# Side-chain swaps in an antibody Fv against a DNA methyltransferase

The target was the constitutive methylated-DNA--protein-cysteine methyltransferase from Bacteroidota.

Target sequence (residues cited without a prefix): MSNDLSSLYLKVWELTAQVPYGRVTTYGAIANAIGSKSSARFVGIALAHCYLAPFYVPAHRVVNRNGLLTGRHHFPGNQMQELLENEGIIVTDNQVKKFKELFWQDWNERQCK

Starting Fv (heavy chain H: and light chain L:, each numbered sequentially): VH: QVQLVQSGAEVKKPGSSVKVSCKASGGNFKDATIHWVRQAPGQGLEWMGGIILAIENADYNQRFKGRVTITADESTSTAYMELSSLRSEDTAVYYCARHKREKFTGTFESYWGQGTLVTVSS VL: DIVMTQTPLSLSVTPGQPASISCRSSQSLLQETGLTYLHWYLQKPGQSPQLLIYFASNRASGVPDRFSGSGSGTDFTLKISRVEAEDVGVYYCMQDVQWPLTFGQGTKLEIK

All structures and binding effects described here were computed, and none was measured.

## Mutant 1: H:I55V

H:I55, in CDR-H2, lay against M1, S6, Y9 and W13 of the target. For its swap to valine, the predicted outcome was essentially no change in affinity.

Valine, one carbon smaller, kept S6 and Y9 but no longer reached M1 or W13, suggesting that a branched hydrophobic residue of either size could serve. The starting design remained the incumbent, the best design so far and the parent of the next mutant.

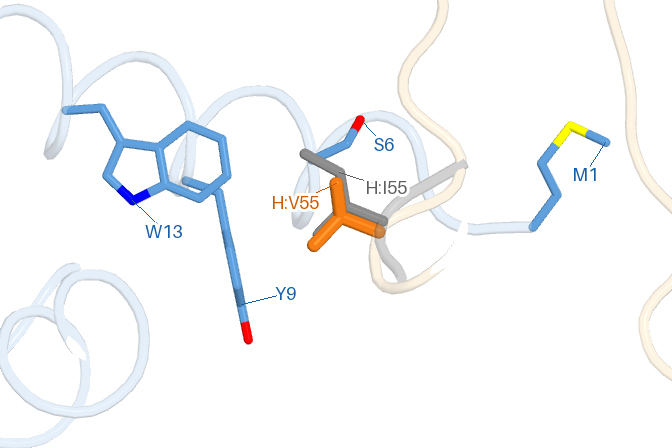
H:I55V, with the old side chain in gray, the new one in orange, and target residues M1, S6, Y9 and W13 in blue. Here and below, any dashes link polar atoms that lie close in one sampled model; only those that persist from model to model count as bonds in the text.

## Mutant 2: H:K30Y

Tyrosine replaced H:K30, a CDR-H1 lysine that only grazed L52. Predicted engagement of the target waned sharply.

The mutant could not be placed reliably on the target. The lysine's marginal contact did not explain so large an effect, and the swap was dropped.

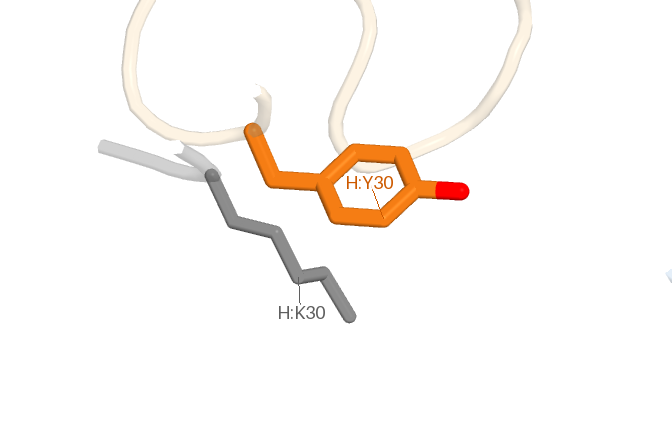
Close-up of H:K30Y, with no target residue near enough to be drawn.

## Mutant 3: H:I52M

H:I52 of CDR-H2, which rested on L52 and P54, was changed to methionine. Against the incumbent, this was predicted to make a much poorer binder.

No dependable model of the complex emerged. Both residues are hydrophobic, so the difference probably lay in shape, methionine being longer and more flexible than the compact, branched isoleucine. H:I52 stayed.

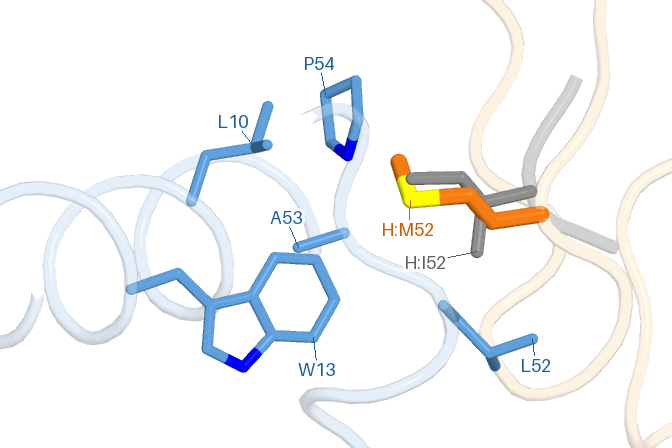
H:I52M beside target residues L10, W13, L52, A53 and P54.

## Mutant 4: H:R101I

In CDR-H3, H:R101 made a hydrogen bond to the backbone of Y51. With isoleucine in its place, the predicted outcome was a large loss of affinity.

The binding geometry became uncertain. An isoleucine side chain cannot donate a hydrogen bond, so the swap plausibly removed an anchor to the target's main chain. The arginine was retained.

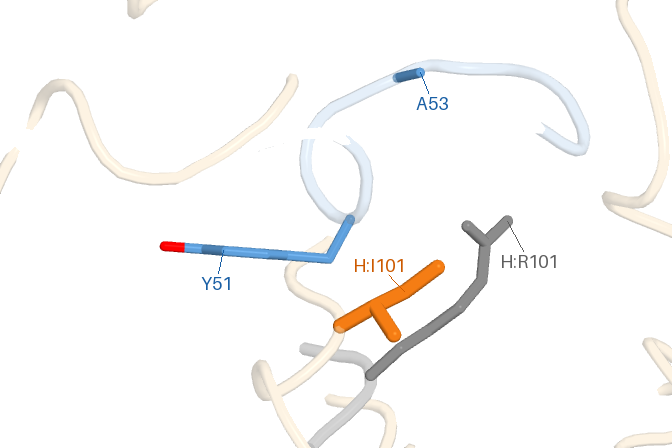
H:R101I with target residues Y51 and A53.

## Mutant 5: L:T33L

L:T33, in CDR-L1, sat against Y56 in a target loop and was swapped for leucine. Modelled engagement fell steeply.

The mutant had no trustworthy bound arrangement from which to read contacts. A larger, wholly nonpolar side chain may have been a poor substitute for polar threonine beside Y56. The incumbent stood.

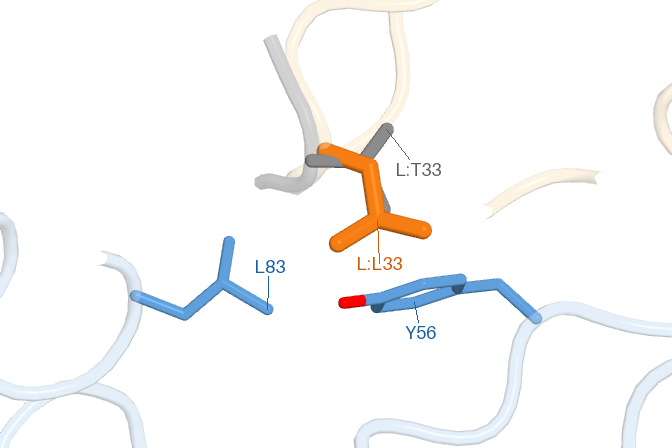
L:T33L with target residues Y56 and L83.

## Mutant 6: L:E32Y

The adjacent CDR-L1 residue, L:E32, touched Y21 and Y56 and formed a salt bridge with R61, while lying near the like charge of E87. Tyrosine here was predicted to leave the Fv a far poorer binder than the incumbent.

No convincing complex was obtained. The swap removed the charge needed for the salt bridge and added a bulky ring that perhaps did not fit, although these effects could not be separated. It was not carried forward.

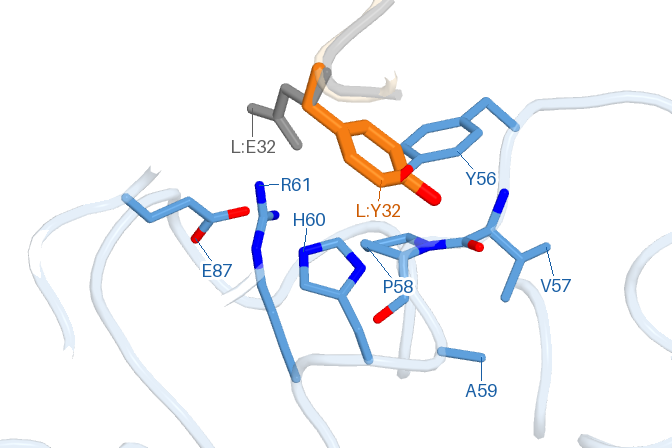
L:E32Y laid onto the earlier design's pose, with target residues including Y56, H60, R61 and E87.

## Mutant 7: L:T33N

L:T33, in contact with Y56, was next changed to asparagine. The predicted outcome was a gain of affinity.

Asparagine still leaned on Y56, and elsewhere H:D31 gained a hydrogen bond to Y51. A small polar amide may have suited this loop while letting the Fv settle a little differently, but the local contacts alone did not explain the gain. This mutant became the incumbent.

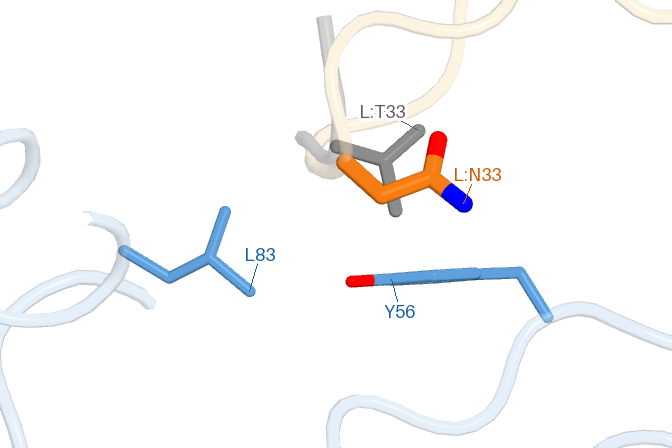
L:T33N with target residues Y56 and L83.

## Mutant 8: L:W99I

Isoleucine replaced L:W99 of CDR-L3, which lay against P54 and shared a backbone-to-backbone hydrogen bond with it. Computed engagement weakened greatly.

The Fv's position on the target was no longer well defined. Aromatic rings pack favorably against proline, and the broad indole probably also held the two backbones in register, which isoleucine might not do. Tryptophan was kept.

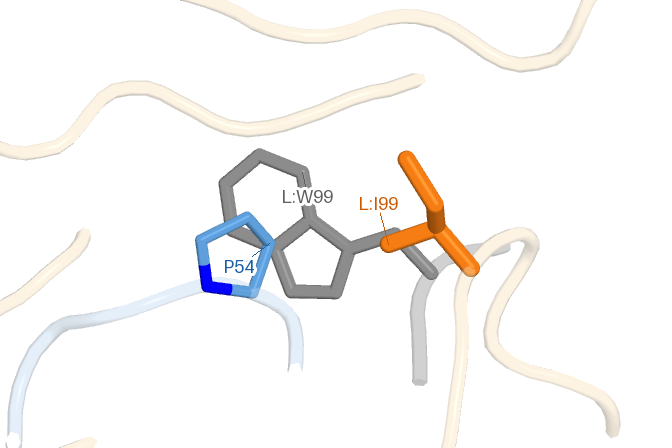
L:W99I laid onto the earlier design's pose, with target residue P54.

## Mutant 9: H:N57Y

H:N57, in CDR-H2, touched L10 on a target helix. Its swap to tyrosine was predicted to give a better binder than the incumbent.

Tyrosine met the same leucine, probably offering it a broader nonpolar face than the amide had. The hydrogen bond from H:D31 to Y51 disappeared, suggesting that it was dispensable. The new incumbent carried both L:T33N and H:N57Y.

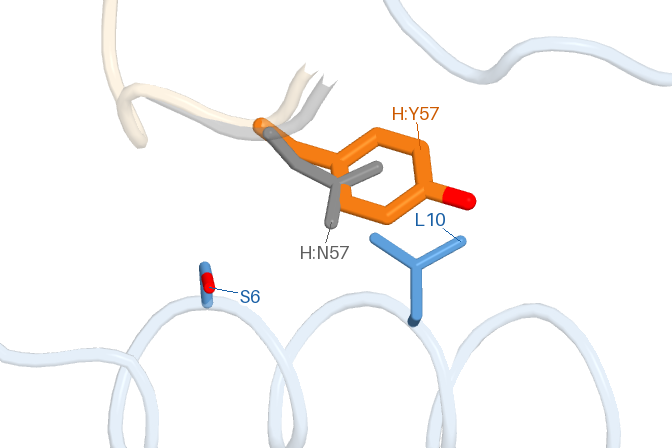
H:N57Y with target residues S6 and L10.

## Mutant 10: H:Y57M

The newly installed H:Y57, resting on L10, was exchanged for methionine. The predicted outcome was a loss of affinity.

Methionine left L10 and touched S6 and P54 instead. Hydrophobic character alone thus seemed insufficient, as a flexible chain could stray from the surface that the rigid ring had covered. Tyrosine stayed.

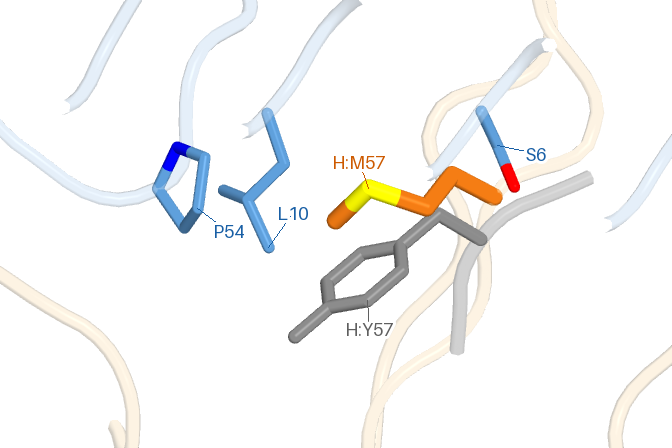
H:Y57M with target residues S6, L10 and P54.

## Mutant 11: L:N33M

Methionine was also tried at L:N33, the CDR-L1 asparagine beside Y56. Predicted engagement of the target dropped markedly.

The new side chain traded Y56 for L83, and H:F104 gained a contact with P76. These nonpolar contacts apparently did not make up for removing a polar neighbor from Y56. The swap was discarded.

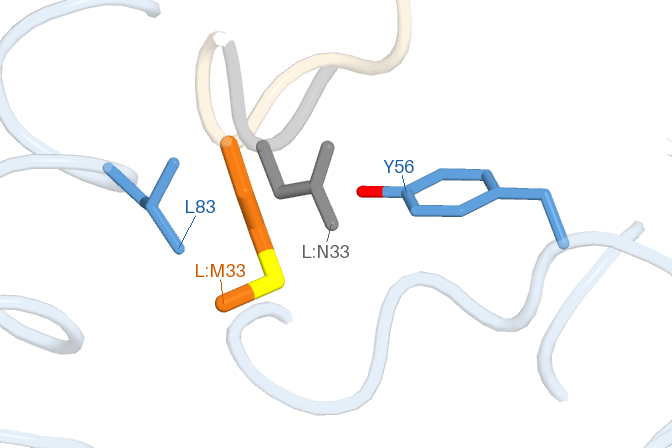
L:N33M with target residues Y56 and L83.

## Mutant 12: H:R101S

In the incumbent, H:R101 of CDR-H3 hydrogen-bonded to the backbones of Y51 and A53. Shortening it to serine was predicted to make a much poorer binder.

Serine only brushed Y51. Nearby, H:K103 lost its hydrogen bonds to H74 and the A48 backbone, along with its packing against H74, although H:F104 picked up P76. Taken with H:R101I, this suggested that the position needed both reach and hydrogen-bond donors. Arginine remained.

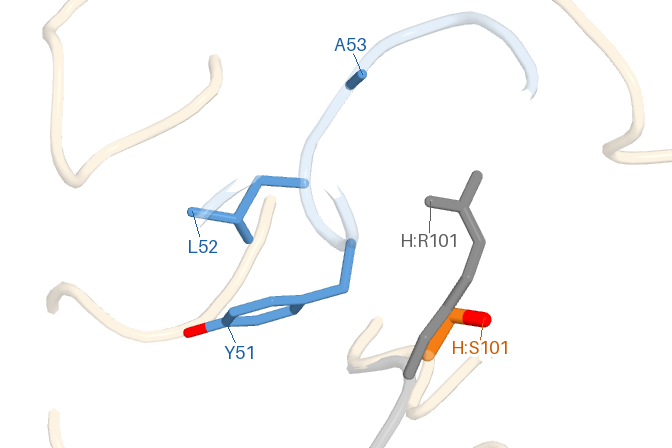
H:R101S with target residues Y51, L52 and A53.

## Mutant 13: H:Y57Q

Glutamine replaced H:Y57, the CDR-H2 ring lying on L10. The predicted outcome was a large loss of affinity.

Glutamine still reached L10, the bond from H:D31 to Y51 returned, and H:F104 gained P76. Added contacts therefore did not guarantee a better prediction. Tyrosine had now outranked asparagine, methionine and glutamine, plausibly because a flat ring covered the leucine best, and it was kept.

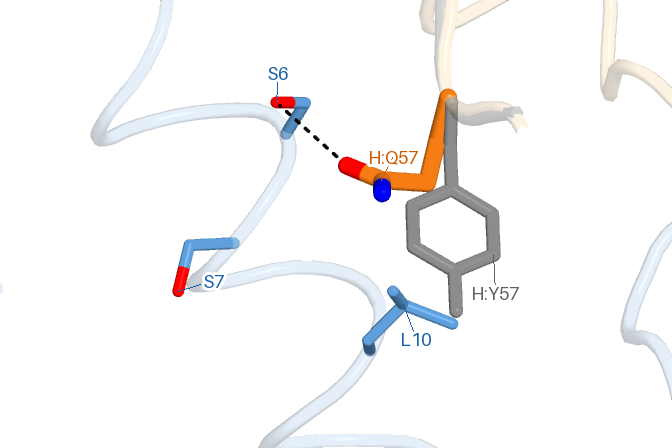
H:Y57Q with target residues S6, S7 and L10.

## Mutant 14: H:I52W

H:I52 of CDR-H2, by now nestled against W13 and L52, was enlarged to tryptophan. Modelled engagement waned severely.

The calculation gave no reliable placement for this mutant. The indole was probably too large for the space, and together with H:I52M the result pointed to a site shaped for a compact hydrophobic residue. The incumbent was unchanged.

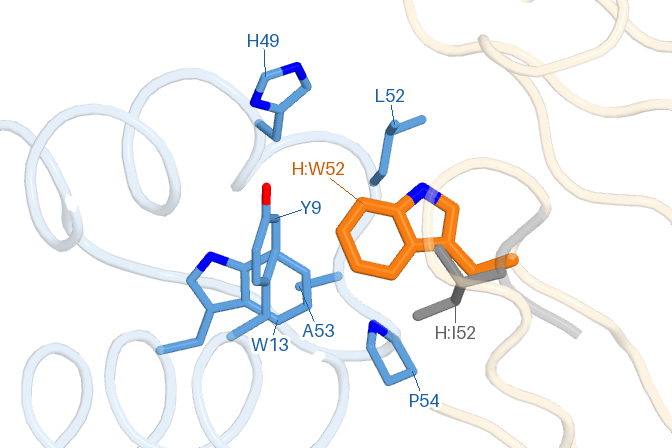
H:I52W among target residues including Y9, W13, L52 and P54.

## Mutant 15: L:N33I

L:N33, against Y56, was swapped for isoleucine. Compared with the incumbent, the Fv was predicted to be a far poorer binder.

Isoleucine contacted the helical residues Q79 and L83 instead of Y56. Leucine, methionine and isoleucine had all fared badly here despite their different shapes, which implied a preference for a small polar side chain. Asparagine was retained.

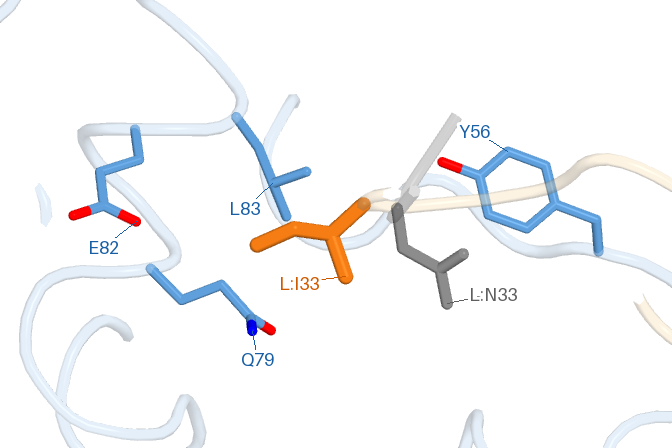
L:N33I with target residues Y56, Q79, E82 and L83.

## Mutant 16: L:V97M

L:V97, in CDR-L3, made only glancing contact with P54, F55 and Y56. For methionine at this position, the predicted outcome was about the same affinity.

Methionine skimmed the same residues, suggesting that this side chain contributed little. H:K103 lost its hydrogen bonds to H74 and the A48 backbone, and its packing on H74, at no evident cost. Their loss was therefore unlikely to have been the main problem in H:R101S. Valine stayed.

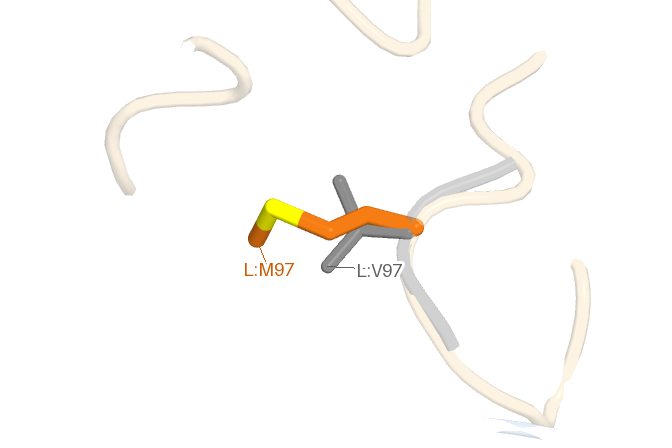
Close-up of L:V97M, with no target residue near enough to be drawn.

## Mutant 17: L:E32S

Serine replaced L:E32 of CDR-L1, which in the incumbent touched Y56 and paired with R61 while sitting close to the acidic E87. Predicted engagement of the target intensified greatly.

Serine kept the packing against Y56 and hydrogen-bonded to both Y56 and R61. Elsewhere, L:Y37 met Y56, L:Q98 met F55, and L:V97 formed a backbone-to-backbone hydrogen bond with Y56.

A small neutral residue probably relieved repulsion from E87 and let the light chain approach the target loop, while still giving R61 a partner. Tyrosine had also removed the charge, on the starting design, with the opposite result, so small size appeared to matter. This mutant became the incumbent.

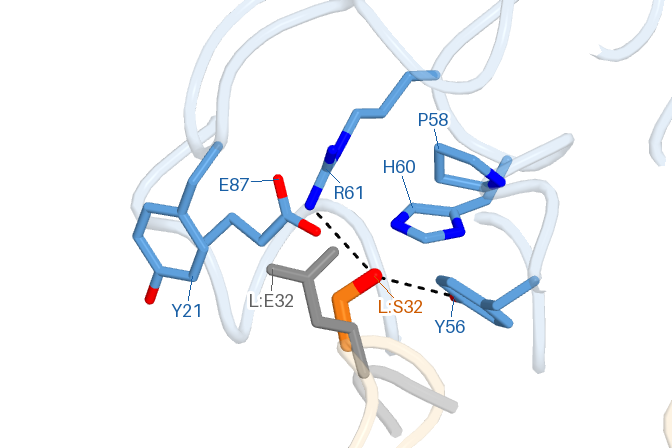
L:E32S with target residues including Y21, Y56, R61 and E87.

## The final design and what the target favored

The best design overall carried H:N57Y, L:E32S and L:T33N. It was predicted to bind far better than the starting Fv, and its interface was modelled with confidence.

Final sequence: VH: QVQLVQSGAEVKKPGSSVKVSCKASGGNFKDATIHWVRQAPGQGLEWMGGIILAIEYADYNQRFKGRVTITADESTSTAYMELSSLRSEDTAVYYCARHKREKFTGTFESYWGQGTLVTVSS VL: DIVMTQTPLSLSVTPGQPASISCRSSQSLLQSNGLTYLHWYLQKPGQSPQLLIYFASNRASGVPDRFSGSGSGTDFTLKISRVEAEDVGVYYCMQDVQWPLTFGQGTKLEIK

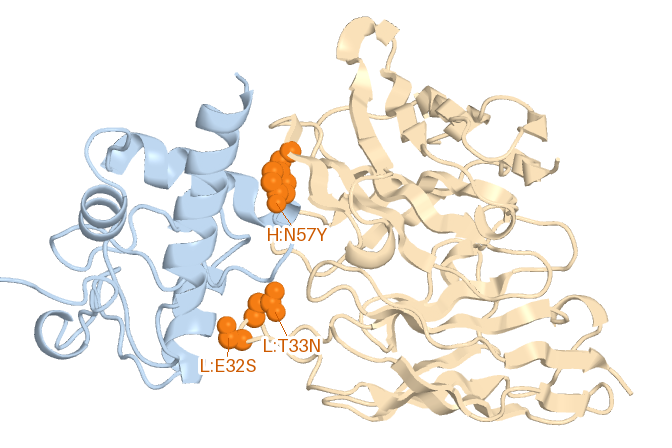
The whole final complex, with the target in pale blue, the binder in pale orange, and the side chains changed by H:N57Y, L:E32S and L:T33N as orange spheres.

In CDR-H2, the predictions favored well-fitted nonpolar surfaces against the target's helices: compact H:I52 on W13 and L52, and aromatic H:Y57 on L10. H:I55 covered S6, Y9 and W13, although valine had served about as well. In CDR-H3, they favored the long hydrogen-bond donor H:R101, which reached the backbones of Y51 and A53. Beside it, H:K103 lay on Y51 and H:F104 on C50, H74, F75 and P76, but neither was varied.

The light chain held the target loop from P54 to Y56. Here the predictions favored the broad ring of L:W99 on P54 and small, neutral, polar residues in CDR-L1, with L:S32 bonding to Y56 and R61 and L:N33 making a backbone hydrogen bond to Y56. L:Q31 and L:Y37 also flanked Y56, L:Q98 touched F55, and the main chain at L:V97 and L:W99 paired with that of the loop.

The predictions disfavored longer or bulkier replacements for H:I52, short or nonpolar ones for H:R101, and loss of the ring at H:Y57 or L:W99. They also argued against an acidic or bulky residue in place of L:S32, a hydrophobic one in place of L:N33, and, for reasons the contacts did not reveal, tyrosine at H:K30.